Q: What is the target?

A: A bacterial arsenate reductase, an enzyme that converts arsenate to arsenite. The binder is a nanobody.

Q: Here are the starting sequences, each numbered sequentially along its chain, without antibody numbering.

Target: MPLTVTLYHNNRCSKSRAALSLLQVRGVKTKVVDYLHSPPSFDELQSIFEKLGAESPRVMMRVKDDLYCELGLDNPDLSNDDLLRAVAEHPKLLERPIVVSGDKAAIGRPLENIEALL

Nanobody: DVQLVESGGGLVQPGGSLRLSCAASGRTFGIDAVGWFRQAPGKAREFVVAIIFDRGTLDAVSLEGRFTISRDNAKNTVYLQINSLRPEDTAVYYCASSDDDDFTESSVRRSMDYWGQGTLVTVSS

Backbone model:
């Protein structure tokens, strides 16, 4: 069966458009998720986090956004689940682009992270 | 790593004009935006204007048209034109770059990833 990667995408984001272009040029079959219109669930976000292999969900969050600051998400006492639930409730907090391929994921900042996944 | 170097500061007369330059070097490919900020002694750093490469400019509302940003892609350089200079414009002016293009006036300072060392503009009183 052909391997399909999932791209969490915002077309207004230049880095996200670059990731899509890379996947298309490489001929990689891609499921594109417009995460602002089709928000990932908490379970889907938890799966992404596990596949990233990072110590904190903050790597997949837009920590410089006004909403992140307004919600007090820099509080070190917040659990990983607290942070992932905040992204589920507020999809604009999701860092982009993210590519998921099988058991692995990468954030395309820089784009080379996605290349290494392919 | 991105390095930013401001130049063009100096002493100017009230009502005069000045053009500042911000030259970028290093890993410039990922830059989505460049902004200008200023800091008077004892004051917080203040946003002046930014250019978002795919979208256009974001101006500080309070500075109404006296500050114009422009970009020269061939030289990896962004400019700040300051017109009708006033003594209250005296400050160290900083350029900064962002690898993100999704910010507002309230989040622009936090969104900057790299900062220059600054160039002093002094407007005589």
């Amino acid at each position: 069966m052909p391997l399909t990667v999932t791209l969490y995408h915002n077309n207004r984001c230049s880095k996200s458009r670059a990731a899509l272009s890379l996947l298309q040029v490489r001929g990689v079959k891609t499921k594109v998720v417009d995460y602002l219109h089709s928000p990932p669930s908490f379970d889907e976000l938890q799966s992404i986090f596990e596949k990233l292999g990072a110590e904190s969900p903050r790597v997949m969050m837009r920590v410089k956004d006004d909403l992140y600051c307004e919600l007090g998400l820099d509080n070190p006492d917040l659990s990983n689940d607290d942070l992932l639930r905040a992204v589920a409730e507020h999809p604009k907090l999701l860092e982009r682009p993210i590519v998921v391929s099988g058991d692995k994921a990468a954030i395309g900042r820089p784009l080379e992270n996605i290349e290494a996944l392919l | 790593d991105v390095q930013l170097v401001e130049s063009g500061g100096g002493l100017v007369q009230p009502g005069g004009s000045l053009r500042l330059s911000c030259a970028a070097s290093g890993r410039t490919f990922g830059i989505d935006a460049v902004g200008w900020f200023r800091q008077a002694p004892g004051k917080a750093r203040e946003f002046v204007v930014a250019i978002i490469f795919d979208r256009g400019t974001l101006d500080a509302v309070s500075l109404e048209g006296r500050f114009t940003i422009s970009r020269d892609n061939a030289k990896n350089t962004v400019y700040l034109q300051i017109n009708s200079l006033r003594p209250e414009d005296t400050a160290v002016y900083y350029c900064a770059s962002s690898d993100d293009d999704d910010f507002t006036e309230s989040s622009v300072r936090r969104s900057m990833d790299y900062w220059g060392q600054g160039t002093l503009v002094t407007v005589s009183s």

What is the site like?

A: It is highly charged. The target's helices contribute S14, K15, R17, D66, C69 and E112, and its loops contribute R12, C13, R62, K64, D65, E95, R96 and R109. All structures and effects described here are computed, from a predicted interface, rather than measured.

Q: Is D99P, in the nanobody's CDR3, bad news for predicted binding?

A: Yes, very bad news. The backbone of D99 hydrogen-bonds to the target's K15 and R109, and with proline the nanobody cannot be placed reliably. The rigid ring may prevent the loop shape those bonds require.

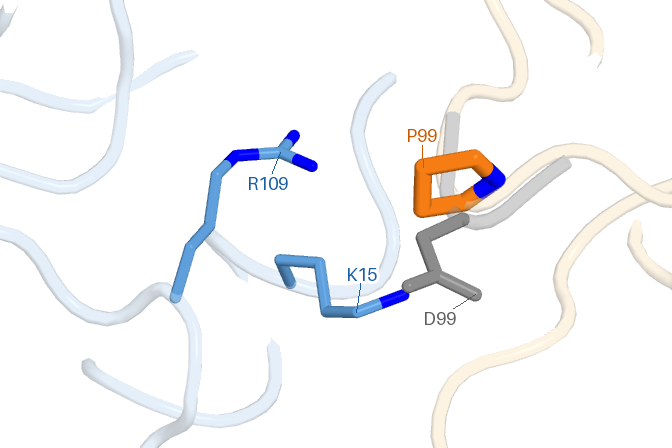
D99P beside the target's K15 and R109, with the old side chain gray, the new one orange and target residues blue. Throughout, dashed lines are the polar contacts of just the one model drawn; the text follows the consensus of the predictions, so the two can differ.

Q: Categorise G30S, in CDR1: is it predicted to enhance affinity, reduce it or be neutral?

A: Neutral. Glycine and serine both hydrogen-bond to the target's K15 through their backbone, so the small added side chain seems to matter little.

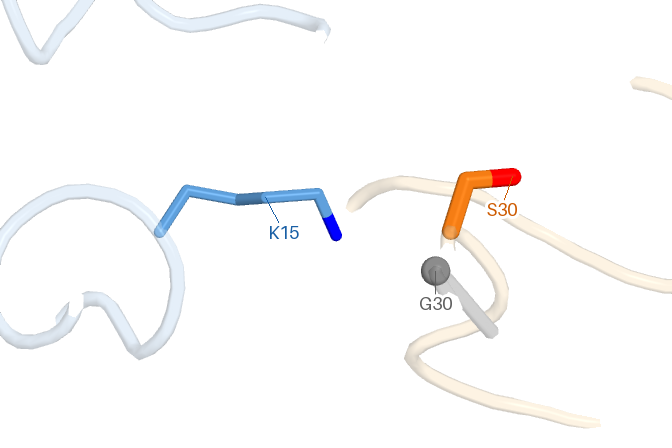
G30S with the target's K15.

Q: Is predicted binding stronger or weaker with S107A, in CDR3?

A: Neither; about equal. Serine only grazes the target's K64 and D66, as does alanine. The hydroxyl appears dispensable.

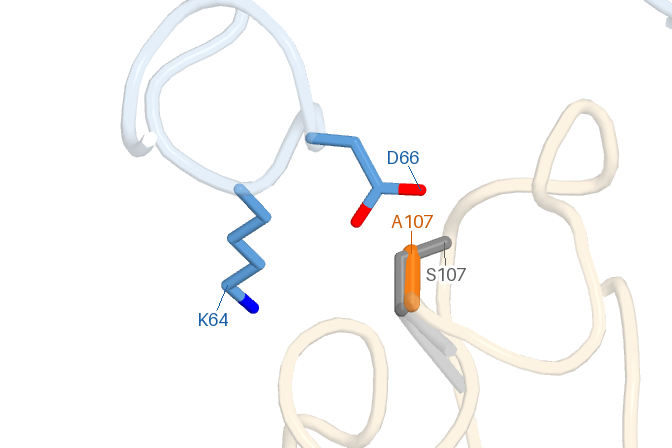
S107A with the target's K64 and D66.

Q: In which direction does D99S push predicted binding?

A: Downward. The backbone keeps its bond to the target's R109 but loses the one to K15, and the neighbouring D100 loses its salt bridge to R109. Aspartate may help position the loop, even though its own bonds use the backbone.

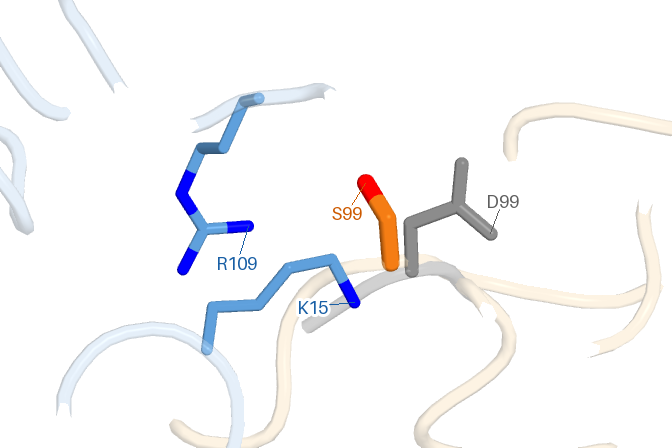
D99S with the target's K15 and R109.

Q: Should the D32R mutant, in CDR1, be considered a predicted downgrade from the running best?

A: Yes, a large one. D32 hydrogen-bonds to the target's S14 and forms a salt bridge with K15. With arginine, no dependable bound arrangement emerges, probably because a long positive side chain now faces a lysine.

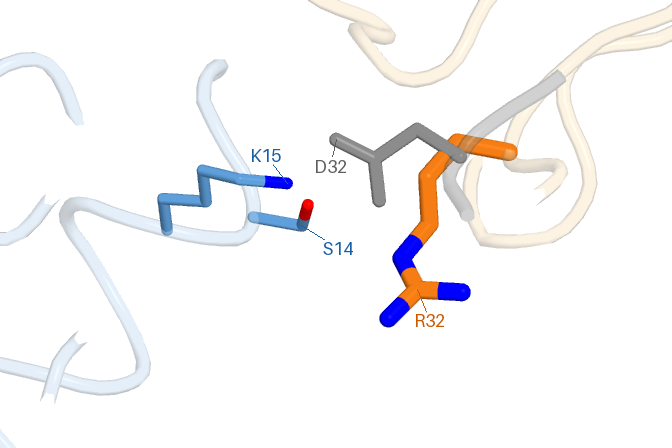
D32R with the target's S14 and K15.

Q: Does D99V show enhanced predicted affinity over the running best?

A: No, diminished. Valine's backbone still bonds to the target's K15, but not to R109. The nanobody's D100 and S111 gain bonds to the target's K64, while D100 loses its salt bridges to R62 and R96, and D102 loses its backbone bond to R62. This again suggests that D99 organises the loop.

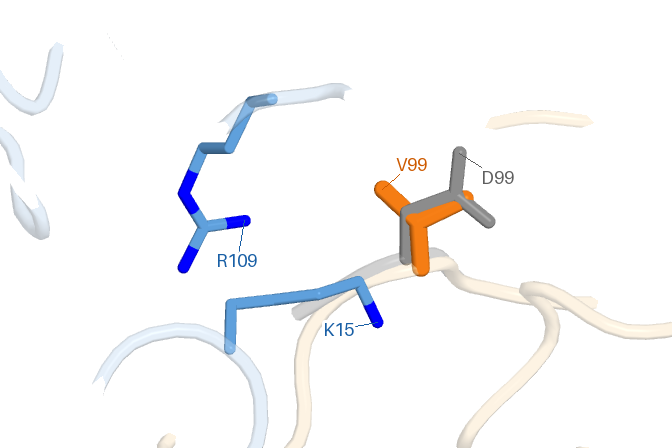
D99V with the target's K15 and R109.

Q: Is R55K, in CDR2, bad news for predicted binding?

A: No, it's good news, and this mutant becomes the running best. R55 hydrogen-bonds to the backbone of the target's R12 while sitting near its positive charge. In this prediction lysine lacks the bond and remains near the charge, so the contacts don't explain the gain.

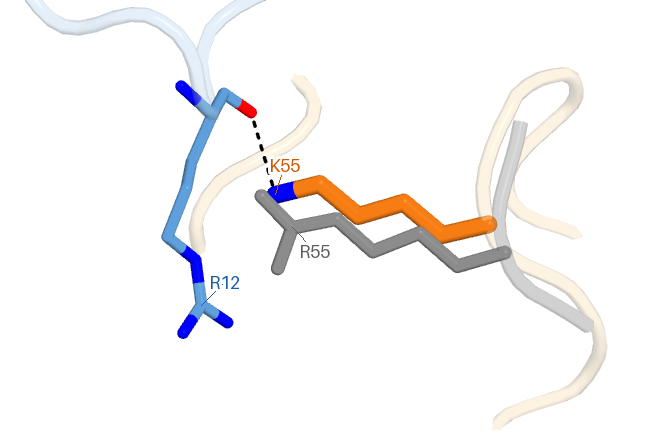
R55K with the target's R12.

Q: How would you categorise the predicted effect of D100R, in CDR3, on affinity?

A: Affinity-enhancing, so it joins R55K in the running best. D100 forms salt bridges with the target's R62, R96 and R109. Arginine sits near those same positive charges but makes a salt bridge with the target's E95. Meanwhile, the nanobody's K55 is no longer close to R12, and D102 loses its backbone bond and packing with R62. Reaching E95 may be the benefit, though charge pairing alone would not suggest this result.

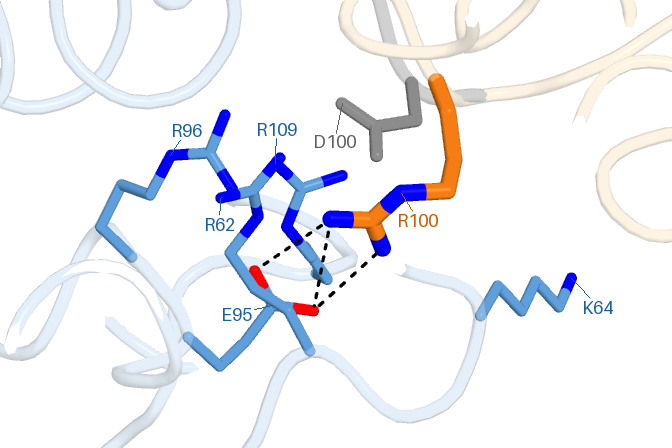
D100R with the target's R62, K64, E95, R96 and R109.

Q: Pick the word for predicted binding with R110Y, in CDR3: stronger or weaker?

A: Weaker, by a wide margin. R110 hydrogen-bonds to the backbone of the target's K64 and forms a salt bridge with D66. Tyrosine leaves the nanobody's placement uncertain, plausibly because it has no positive charge to offer that acidic spot.

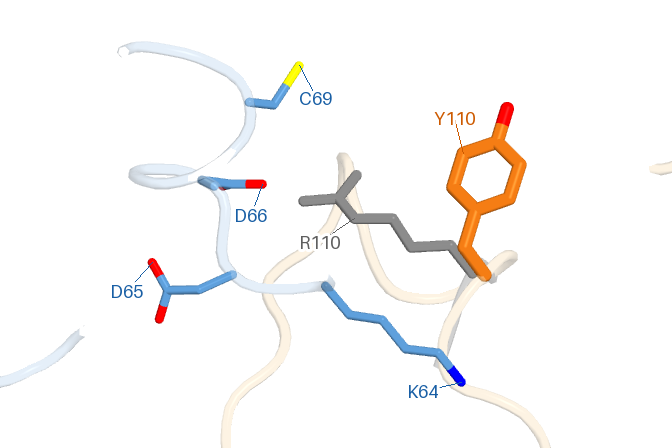
R110Y with the target's K64, D65, D66 and C69.

Q: Which way does R100Y move predicted binding?

A: Downward. Tyrosine rests against the target's K64, E95 and R109 and hydrogen-bonds to E95, while the nanobody's R110 gains packing with C69. The salt bridge to E95 is gone, however, and neutral contacts apparently cannot replace it. R100 stays.

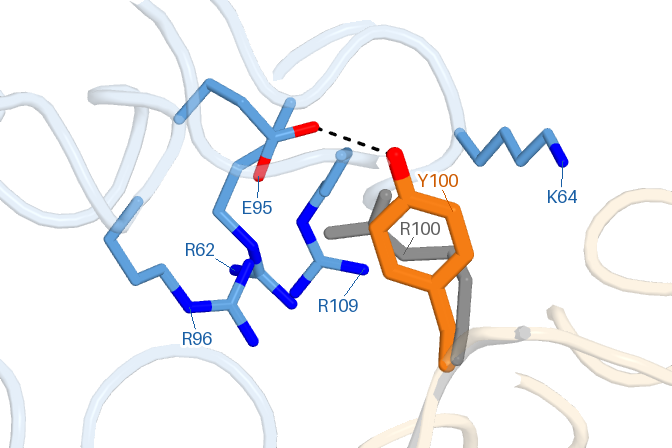
R100Y with the target's R62, K64, E95, R96 and R109.

Q: Is F29Y, in CDR1, a predicted downgrade?

A: No, essentially a lateral move, and it is not kept. Phenylalanine just brushes the target's E112, and tyrosine adds a hydrogen bond to it. A bond at the rim may gain little over bonding with water.

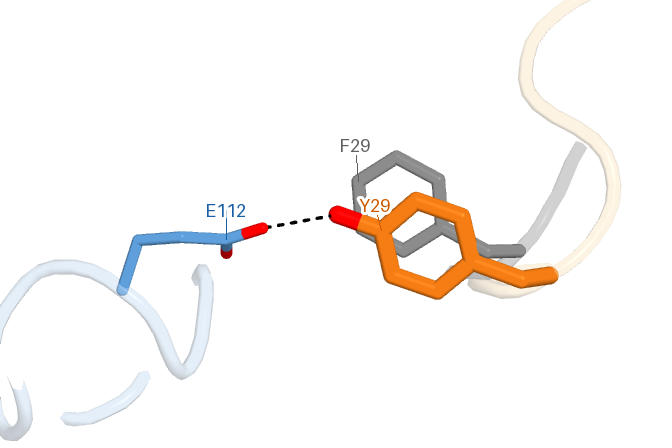
F29Y with the target's E112.

Q: Does the R110L mutant show enhanced predicted affinity?

A: No, greatly diminished. Leucine's side chain can supply neither the salt bridge to the target's D66 nor the hydrogen bond to K64's backbone, and no convincing complex is predicted. With tyrosine faring similarly, bulk alone seems no substitute for arginine.

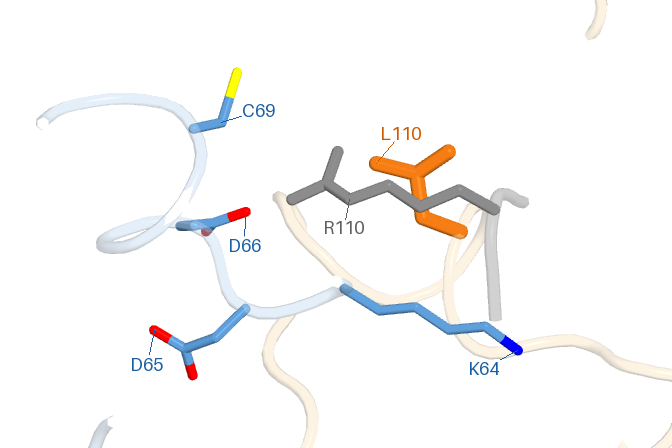
R110L with the target's K64, D65, D66 and C69.

Q: Is F29N bad news for predicted binding?

A: No, neither good nor bad. Phenylalanine's light touch on the target's E112 disappears, and asparagine makes no lasting contact. Since adding a bond and removing the ring both change little, this position seems peripheral.

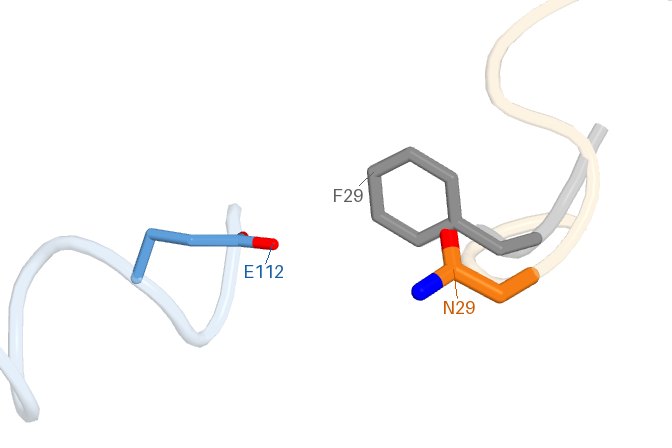
F29N with the target's E112.

Q: Categorise S111L, in CDR3, by its predicted effect on affinity.

A: Strongly affinity-reducing. Serine skims the target's K64, whereas leucine presses against it. The nanobody gains salt bridges from R27 to the target's E112 and from D99 to R109, though K55 returns close to the like-charged R12. These contacts don't account for so large a drop; the extra bulk may disturb how the loop sits.

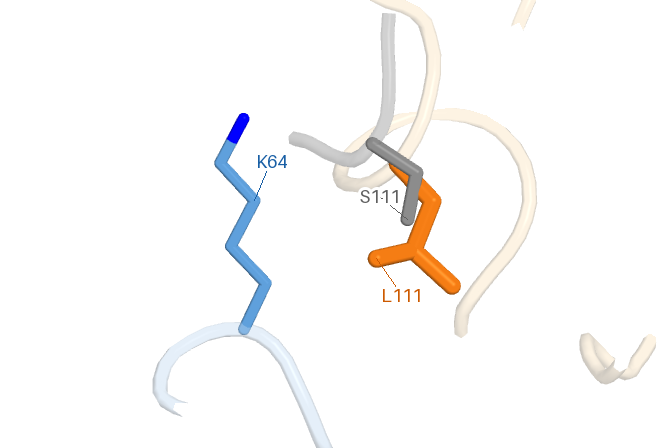
S111L with the target's K64.

Q: Is S107D predicted to bind more strongly or more weakly?

A: Much more weakly. In place of serine's faint contacts, aspartate brings a negative charge beside the target's D65 and D66, and the nanobody's T104 loses its hydrogen bond to D66. D99 gains a salt bridge to the target's R109, and R110 gains packing with C69, without making up for it. Alanine is tolerated here, so repulsion is a likelier cause than the loss of serine.

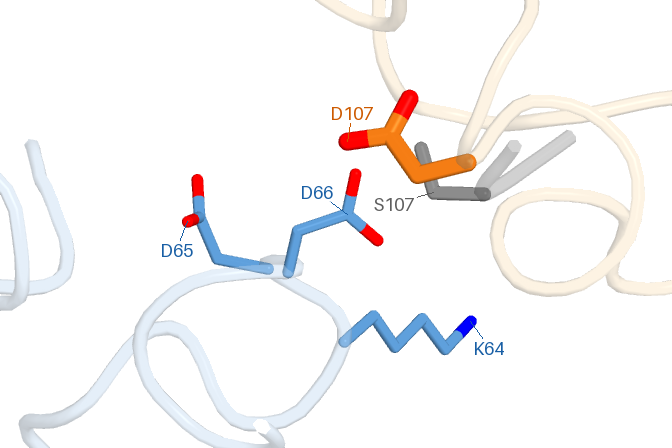
S107D with the target's K64, D65 and D66.

Q: Which design is best overall?

A: The one carrying R55K and D100R. It is predicted to bind far better than the start, with a confidently modelled interface. In this final complex, K55 does hydrogen-bond to the backbone of the target's R12, so that contact varies between predictions.

Final nanobody: DVQLVESGGGLVQPGGSLRLSCAASGRTFGIDAVGWFRQAPGKAREFVVAIIFDKGTLDAVSLEGRFTISRDNAKNTVYLQINSLRPEDTAVYYCASSDRDDFTESSVRRSMDYWGQGTLVTVSS

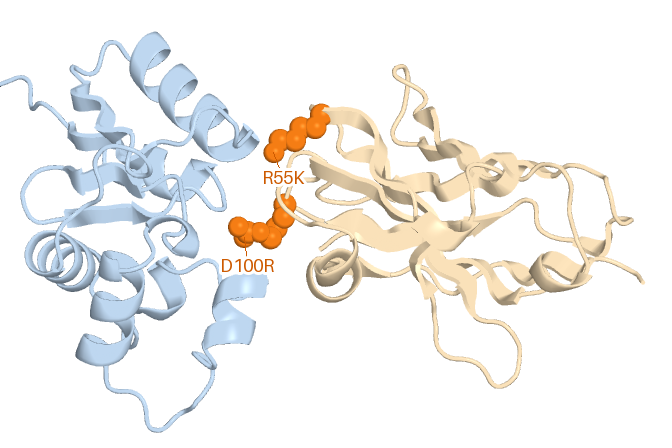
The whole final complex, with the target pale blue, the nanobody pale orange and the changed side chains, K55 and R100, as orange spheres.

Q: What does this target want from a binder?

A: The predictions favor charges matched to individual partners. In the nanobody, they favor aspartate at 32 for the target's S14 and K15, arginine at 110 for D66 and the K64 backbone, and arginine at 100 for E95, despite the positive residues around it. They prefer aspartate at 99, apparently for loop positioning, and lysine over arginine at 55, for unclear reasons.

Other modelled contacts are untested by mutation. The nanobody's D54 pairs with the target's R17, D102 with R62 and R96, and D113 with K64. D101 hydrogen-bonds to S14, and T104 and S106 to D66.

Nanobody positions 29 and 30 tolerate the changes tried, and 107 accepts alanine. The predictions argue against proline, serine or valine at 99, a positive charge at 32, tyrosine at 100, uncharged replacements at 110, a bulky leucine at 111, and an acid at 107 beside the target's D65 and D66.